# Mutations in a nanobody designed against an Acinetobacter DUF2845 protein

The nanobody covered a surface of the Acinetobacter DUF2845 domain-containing protein formed by a helical stretch, the glycine- and arginine-rich loop after it, and nearby strand and C-terminal residues. All structures and effects on binding described here were computed, and none was tested experimentally. Residues are numbered sequentially along each chain, not by an antibody scheme.

Target sequence: MKKIIIMTCLYCLSYTGVWAKIPEHAFWNADRTLAVASEKKGKRTNLMLYIHRLSHLREIDISQVEGMNLGKLGLGRREYYDRIETTPIAWVQRNDGKFQVDIQTQVWKNGKRQTVKEYVVFDANGMVYWR

Starting nanobody: QVQLQESGGGLVQAGGSLRLSCAASGRTSSNLIMAWFRQTPGKEREFVAAINWSGGNTLYADSVKGRLTISRGNAKNTVSLQMNVLKPDDTAVYYCAANNNGRWDEYDYWGQGTQVTVSS

The predicted pose of the binder on its target:
Amino acid sequence: MKKIIIMTCLYCLSYTGVWAKIPEHAFWNADRTLAVASEKKGKRTNLMLYIHRLSHLREIDISQVEGMNLGKLGLGRREYYDRIETTPIAWVQRNDGKFQVDIQTQVWKNGKRQTVKEYVVFDANGMVYWR
Amino acid sequence: QVQLQESGGGLVQAGGSLRLSCAASGRTSSNLIMAWFRQTPGKEREFVAAINWSGGNTLYADSVKGRLTISRGNAKNTVSLQMNVLKPDDTAVYYCAANNNGRWDEYDYWGQGTQVTVSS
């Protein structure tokens, strides 16, 4: 009985990618039920949300928020930066059932580093809410 | 593919107000973002403000927040920059910029610029 139930759950590992490994450089919330990690998607950065209880990964599309950070600093063209890094820096508690993570974008240009911050609001399905 | 025309620049005394306008023509999309940049001679172009035209979301440089306001204009694909409590440091050529891709950090189309001069 228990083996059959366990094996059924385990053999669902590949189904829709539900059971995933903990992301490299996972940034955990305080109770360690959720983590986020940066992932490059071409020239842009996304977050991967790891839901620990389910071993689920969800993509959080932060390209708009990263773009807003870069927009504040840019000359209007991404090619003018030597290096760009976007990372999660804080989990922020909300009272509406959604999750919030502060993001930092660091850019290097002509030997100078600049840092800008924004935040992203999302839910357990990976839906991003425009703030 | 998109042409931008600025208007509204000029000379104004410190503490005064000015309203810039920019109209986009040509092939625009529902992902149109329009922005204002400014530049003084010998310095790099500086971001001022942007708006995604269809959604109305806005973005401001920290240096101008609270004094300059970007909004949709009265005509389709038109944006305004309301400039209040102007300072001599706001003196620059103001450029309208746009893209059709919904990106806040890359602009493919640029206007020719309009001079704003703030006298002390």

In the starting model, the binder's CDR3 lay along the target's helix and loop, while CDR2 reached target Met68, Lys72 and Trp130. Binder framework residues Phe37, Glu44, Arg45, Phe47 and Trp110 covered target residues between Gly71 and Gly76. Each variant was made from, and compared with, the best design up to that point, called the working design.

## 1. R103P and E106D

The R103P/E106D variant had a lower predicted affinity than the starting design. In CDR3, Arg103 had sat near the like-charged target Arg44, and Glu106 had packed against target Arg78. The variant could not be placed reliably on the target. Any relief of repulsion may have been outweighed by proline's backbone restriction or aspartate's shorter reach.

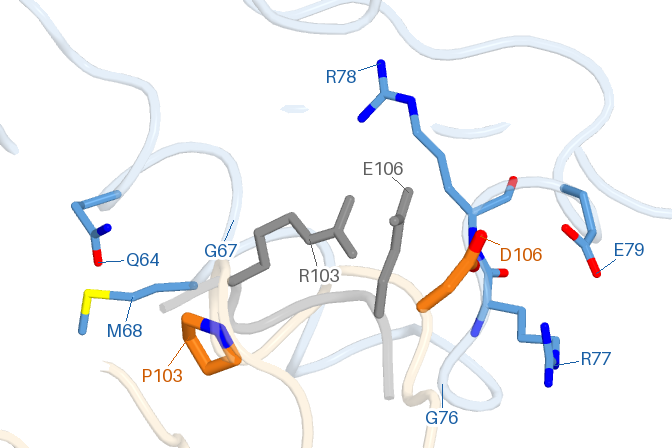
R103P and E106D overlaid on the earlier pose near target Gln64 and Arg78, with old side chains gray, new ones orange and target residues blue. In every panel, a dashed line is a polar contact in that particular model; only those that persist from model to model count as bonds in the text.

## 2. T58M and E106Y

For T58M with E106Y, the computed verdict was a greatly improved binder, which became the working design. Tyr106 packed against target Arg77 and Arg78 and hydrogen-bonded to Arg78, whereas glutamate had only packed on Arg78. CDR2 position 58 merely grazed target Met68 before and after. Tyrosine, whose ring suits flat guanidinium groups, was thus the likelier contributor. The gain came despite lost contacts, including a salt bridge from binder Glu44 to target Lys109.

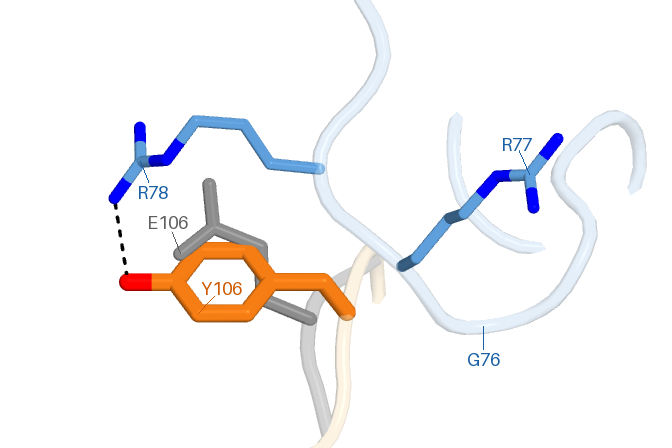
E106Y beside target Gly76, Arg77 and Arg78, with the old binder overlaid on the new pose.

## 3. N57D and Y106H

Modeling suggested that N57D with Y106H severely hindered recognition of the target. CDR2 Asn57 had rested on target Trp130, and Tyr106 had spanned target Arg77 and Arg78. No dependable binding geometry emerged. Aspartate brought charge beside an aromatic ring, and histidine offered the arginines less surface, so either could have been responsible.

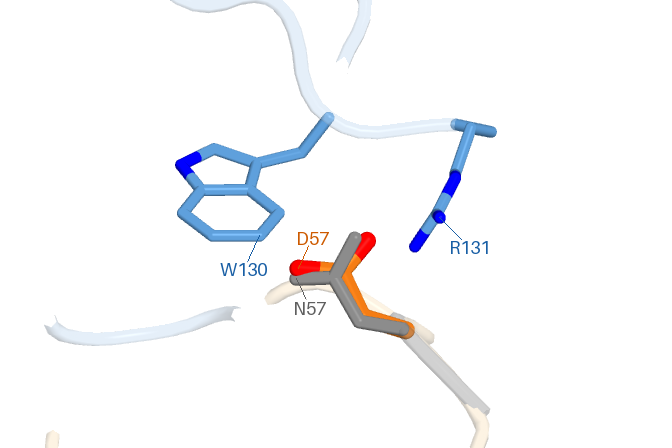
N57D overlaid on the earlier pose beside target Trp130 and Arg131.

## 4. L59E and W104R

Introducing L59E and W104R led to a large predicted loss of binding. CDR2 Leu59 had packed against target Met68, Lys72 and Glu118, while CDR3 Trp104 had packed on Met68 and hydrogen-bonded to target Gln64. The variant's placement was uncertain. Two charges replacing the hydrophobic groups around the methionine plausibly suited it poorly.

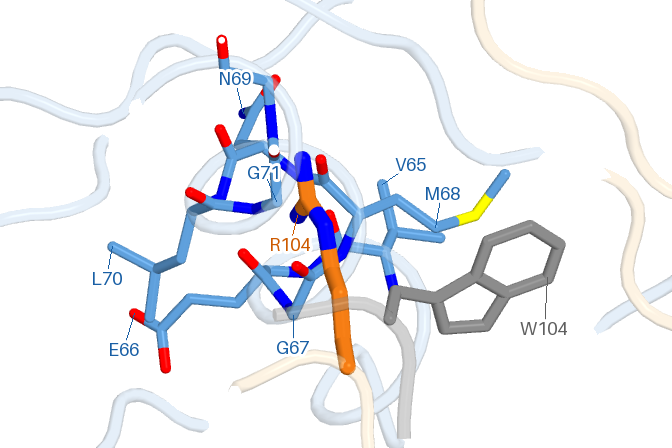
W104R overlaid on the earlier pose along target Val65 to Lys72.

## 5. Y106P and Y107H

The modeled affinity of the Y106P/Y107H variant fell far below that of the working design, and its orientation was unresolved. Proline removed the ring that had engaged target Arg77 and Arg78. It may also have distorted the neighboring main chain, where binder Tyr107 had formed a backbone-to-backbone hydrogen bond with target Gly76.

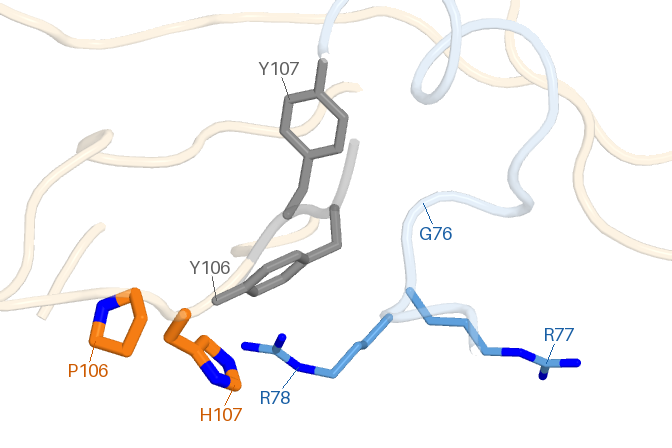
Y106P and Y107H overlaid on the earlier pose beside target Gly76 to Arg78.

## 6. N57G and W104L

N57G with W104L was assessed computationally as a severely impaired binder, with no trustworthy model of the complex. Glycine removed the side chain that had touched target Trp130. Leucine kept position 104 hydrophobic, but was smaller than tryptophan and had no side-chain donor for target Gln64. Either change could have mattered.

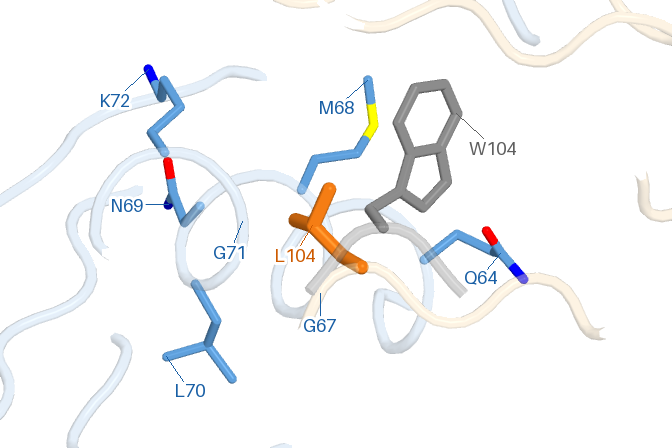
W104L overlaid on the earlier pose near target Gln64, Gly67 and Met68.

## 7. Y106F and Y107A

The model indicated that Y106F with Y107A strongly hindered recognition, and it settled on no clear pose. Phenylalanine retained the ring of Tyr106, which had hydrogen-bonded to target Arg78, but lacked its hydroxyl. Alanine could in principle keep the backbone bond to target Gly76, although the Tyr107 ring may have supported CDR3. The hydroxyl's importance was therefore not isolated.

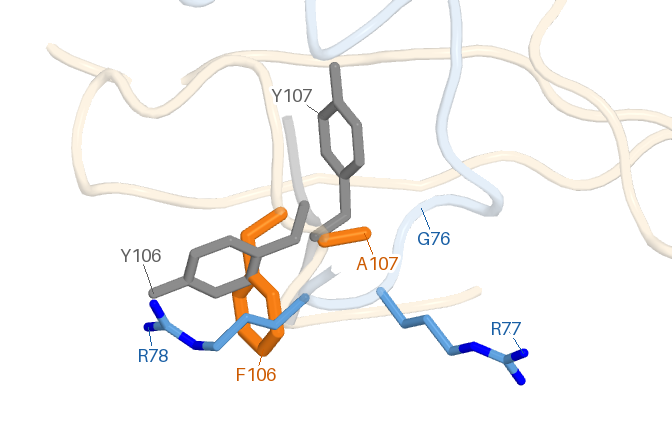
Y106F and Y107A overlaid on the earlier pose beside target Gly76 to Arg78.

## 8. N57E and Y106N

With N57E and Y106N, the binder was expected to suffer a large loss of binding. It could not be positioned with confidence. Asparagine could still form hydrogen bonds but offered target Arg77 and Arg78 no ring. Glutamate again placed an acid beside target Trp130, and the two effects could not be separated.

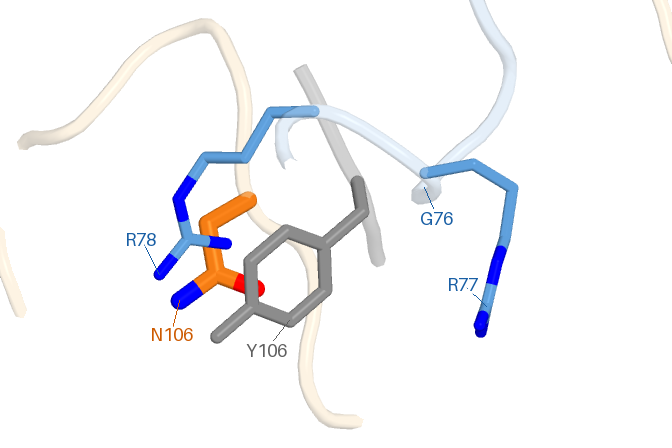
Y106N beside target Gly76, Arg77 and Arg78.

## 9. L59S and D105E

The L59S/D105E variant had a higher predicted affinity and became the working design. CDR3 Asp105 had packed on target Leu70; the longer Glu105 also packed on Gly67 and formed a salt bridge with target Arg44. Ser59 traded leucine's packing for a hydrogen bond to target Glu118. Both polar contacts may have helped. The pose shifted, with binder Phe37 moving from target Leu75 and Gly76 to Gly74, and Trp104 gaining a backbone bond to target Gly71.

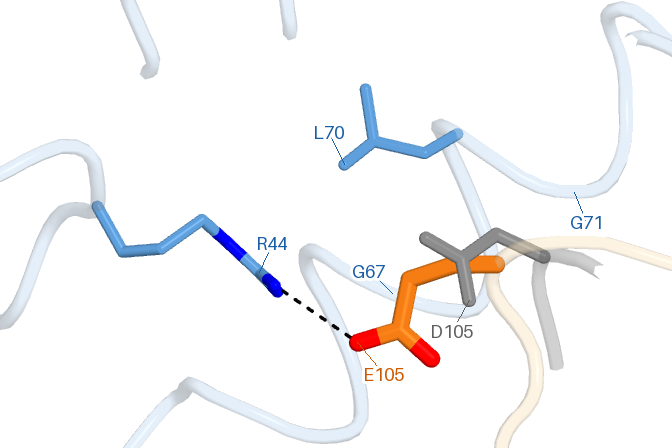
D105E among target Arg44, Gly67, Leu70 and Gly71.

## 10. N57H and S59N

The computed verdict on N57H with S59N was a greatly impaired binder. His57 packed on target Trp130, as asparagine had. Asn59 gave up serine's hydrogen bond to target Glu118, instead packing on Met68 and bonding to its backbone. This modest exchange did not explain so large a decline.

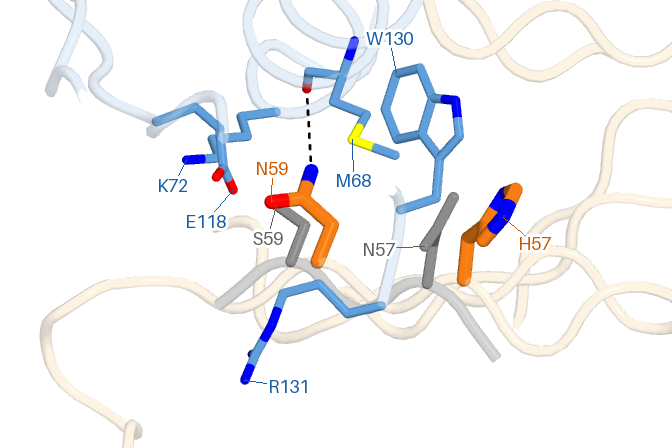
S59N and N57H near target Met68, Glu118 and Trp130.

## 11. N57E and E105S

Modeling suggested that N57E with E105S severely hindered recognition, leaving the binding mode undefined. Serine lacked the charge and length with which Glu105 had paired with target Arg44 and packed on Gly67 and Leu70. The acid introduced beside target Trp130 may have added to the cost.

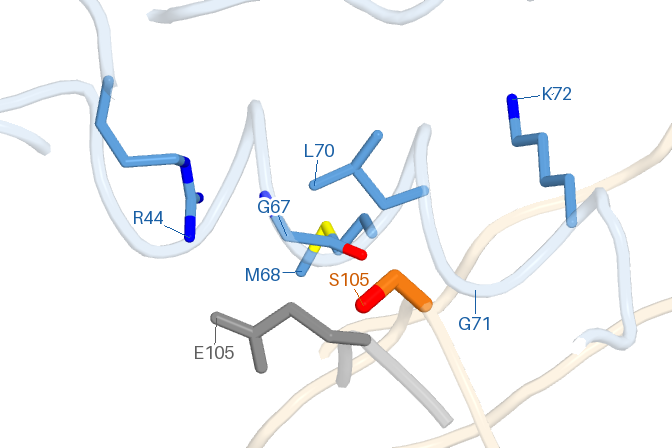
E105S overlaid on the earlier pose near target Arg44, Gly67 and Leu70.

## 12. Y106N and D108S

Adopting Y106N and D108S brought a large predicted loss of binding, and no convincing complex was obtained. Both CDR3 residues had engaged target Arg77, Tyr106 through packing and a hydrogen bond, and Asp108 through a salt bridge. The small neutral replacements probably left that arginine without a suitable partner.

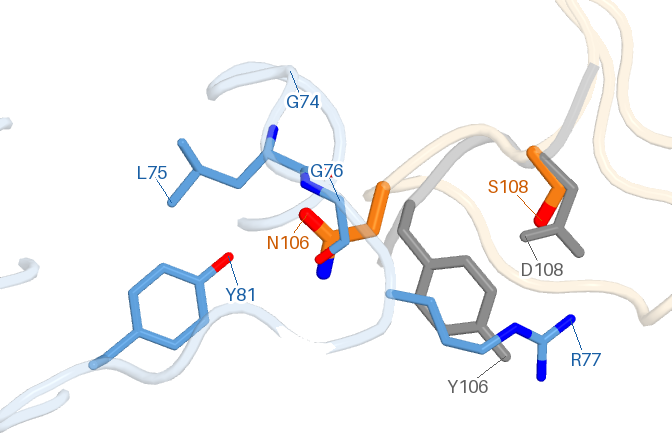
Y106N and D108S overlaid on the earlier pose near target Gly76, Arg77 and Tyr81.

## 13. N99Y and E105S

The N99Y/E105S variant's computed affinity was far lower than the working design's, and its placement was unreliable. CDR3 Asn99 had only brushed target Arg77, and a bulky tyrosine may have crowded the loop. Ser105 again removed the charge that paired with target Arg44, a plausible cause shared with variant 11.

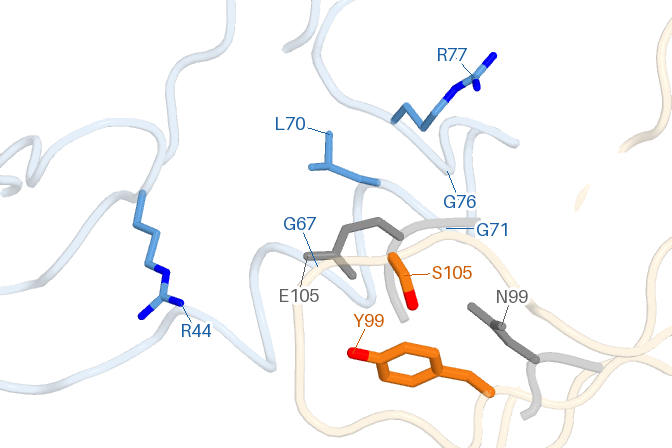
E105S and N99Y near target Arg44, Leu70 and Arg77.

## 14. N57R and G102E

N57R with G102E was assessed computationally as an improved binder and became the working design. Asn57 had touched only target Trp130. Arg57 packed on target Met68, Tyr119 and Trp130, formed a salt bridge with Glu118, and hydrogen-bonded to the backbones of Tyr119 and Trp130. Its length and multiple donors made it the likelier contributor. In CDR3, Glu102 made a backbone hydrogen bond to target Gln64, where glycine had held no stable contact. The pose shifted, returning binder Phe37 to target Leu75 and Gly76, while Ser59 lost its bond to Glu118.

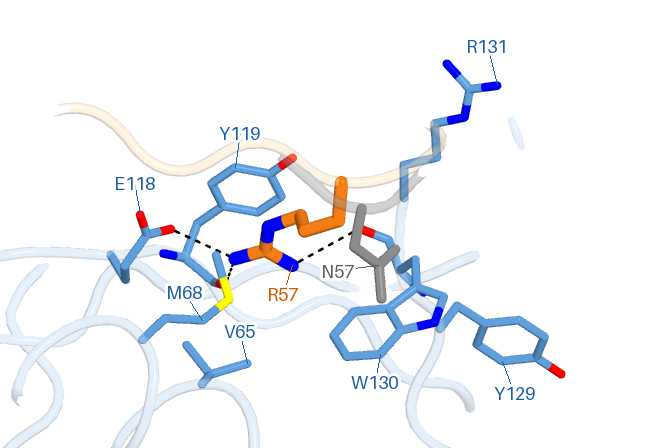
N57R among target Met68, Glu118, Tyr119 and Trp130.

## 15. E105F and Y106K

The model indicated that E105F with Y106K strongly hindered recognition. Phe105 packed on target Gln64, Gly67 and Met68 but lost the salt bridge to Arg44. Lys106 left target Arg77 and Arg78, possibly repelled, and paired with Glu79. The binder shifted, and its Phe37 and Glu44 lost contact with target Leu75. The new contacts apparently did not compensate.

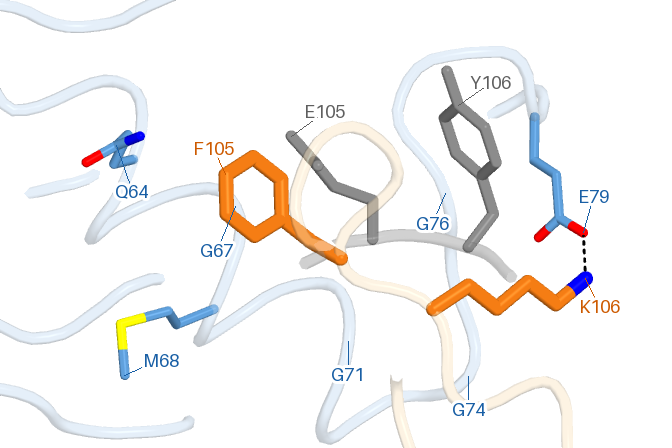
E105F and Y106K near target Gln64, Gly67, Met68 and Glu79.

## 16. R57N and E105D

Reverting two positions through R57N and E105D gave a predicted loss of binding. Asn57 kept only the packing on target Trp130, and Asp105 only that on target Leu70. The salt bridges to target Glu118 and Arg44 both disappeared, suggesting that reach mattered even where charge was conserved.

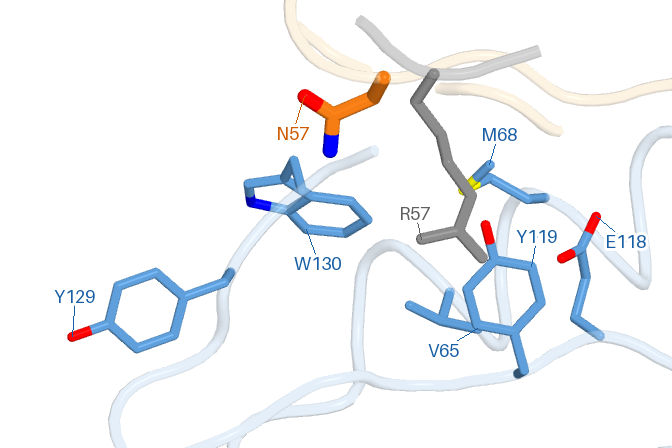
R57N near target Met68, Glu118, Tyr119 and Trp130.

## 17. G56Y and R57I

The G56Y/R57I variant had a far lower modeled affinity than the working design. Ile57 still packed on target Met68 and Trp130 but lost arginine's salt bridge and hydrogen bonds, suggesting that packing alone was a poor substitute. Tyr56 made no lasting contact where glycine had skimmed target Trp130 and Arg131, and it may also have disturbed CDR2.

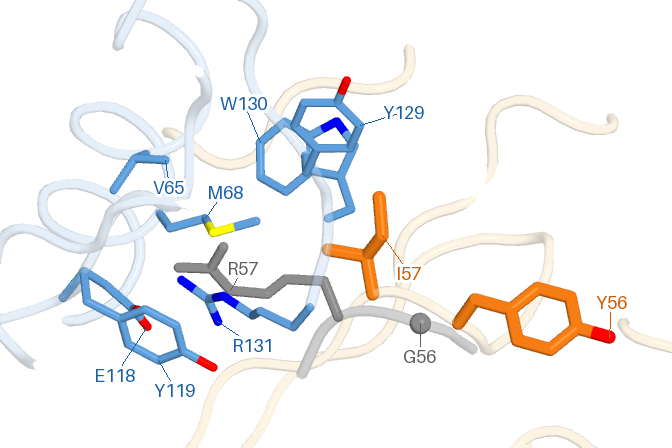
R57I and G56Y near target Met68, Glu118, Trp130 and Arg131.

## Final design and target preferences

Variant 14 was the best design overall, carrying N57R, T58M, L59S, G102E, D105E and E106Y. Its interface was modeled with confidence, and its predicted binding far exceeded that of the starting nanobody.

Final sequence: QVQLQESGGGLVQAGGSLRLSCAASGRTSSNLIMAWFRQTPGKEREFVAAINWSGGRMSYADSVKGRLTISRGNAKNTVSLQMNVLKPDDTAVYYCAANNNERWEYYDYWGQGTQVTVSS

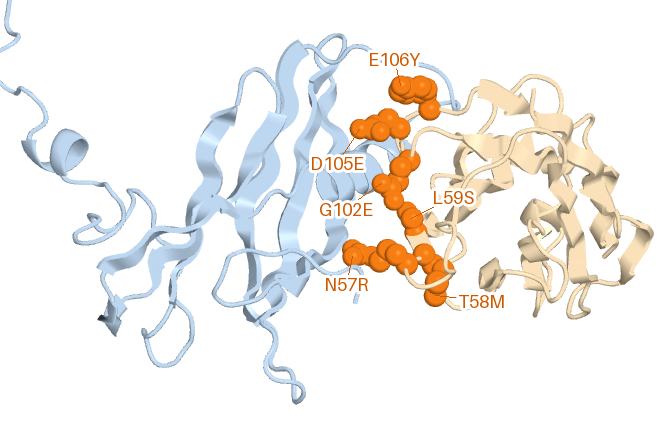
The final complex, with the target pale blue, the binder pale orange and side chains differing from the start as orange spheres.

Because mutations came in pairs, the roles of single residues remained inferences. The predictions favored a long, positive hydrogen-bond donor at binder position 57, where arginine engaged target Glu118, Tyr119 and Trp130. In CDR3 they favored tryptophan at 104 against target Gln64 and Met68, glutamate at 105 to reach target Arg44, and tyrosine at 106 across target Arg77 and Arg78. The binder's Tyr107 backbone and framework held target Leu75 and Gly76, while serine at 59 accompanied a gain without keeping its contact.

The predictions argued against acidic residues at 57, shortening or neutralizing Glu105, and replacing Trp104, Tyr106 or Tyr107, even with hydrophobic or aromatic substitutes.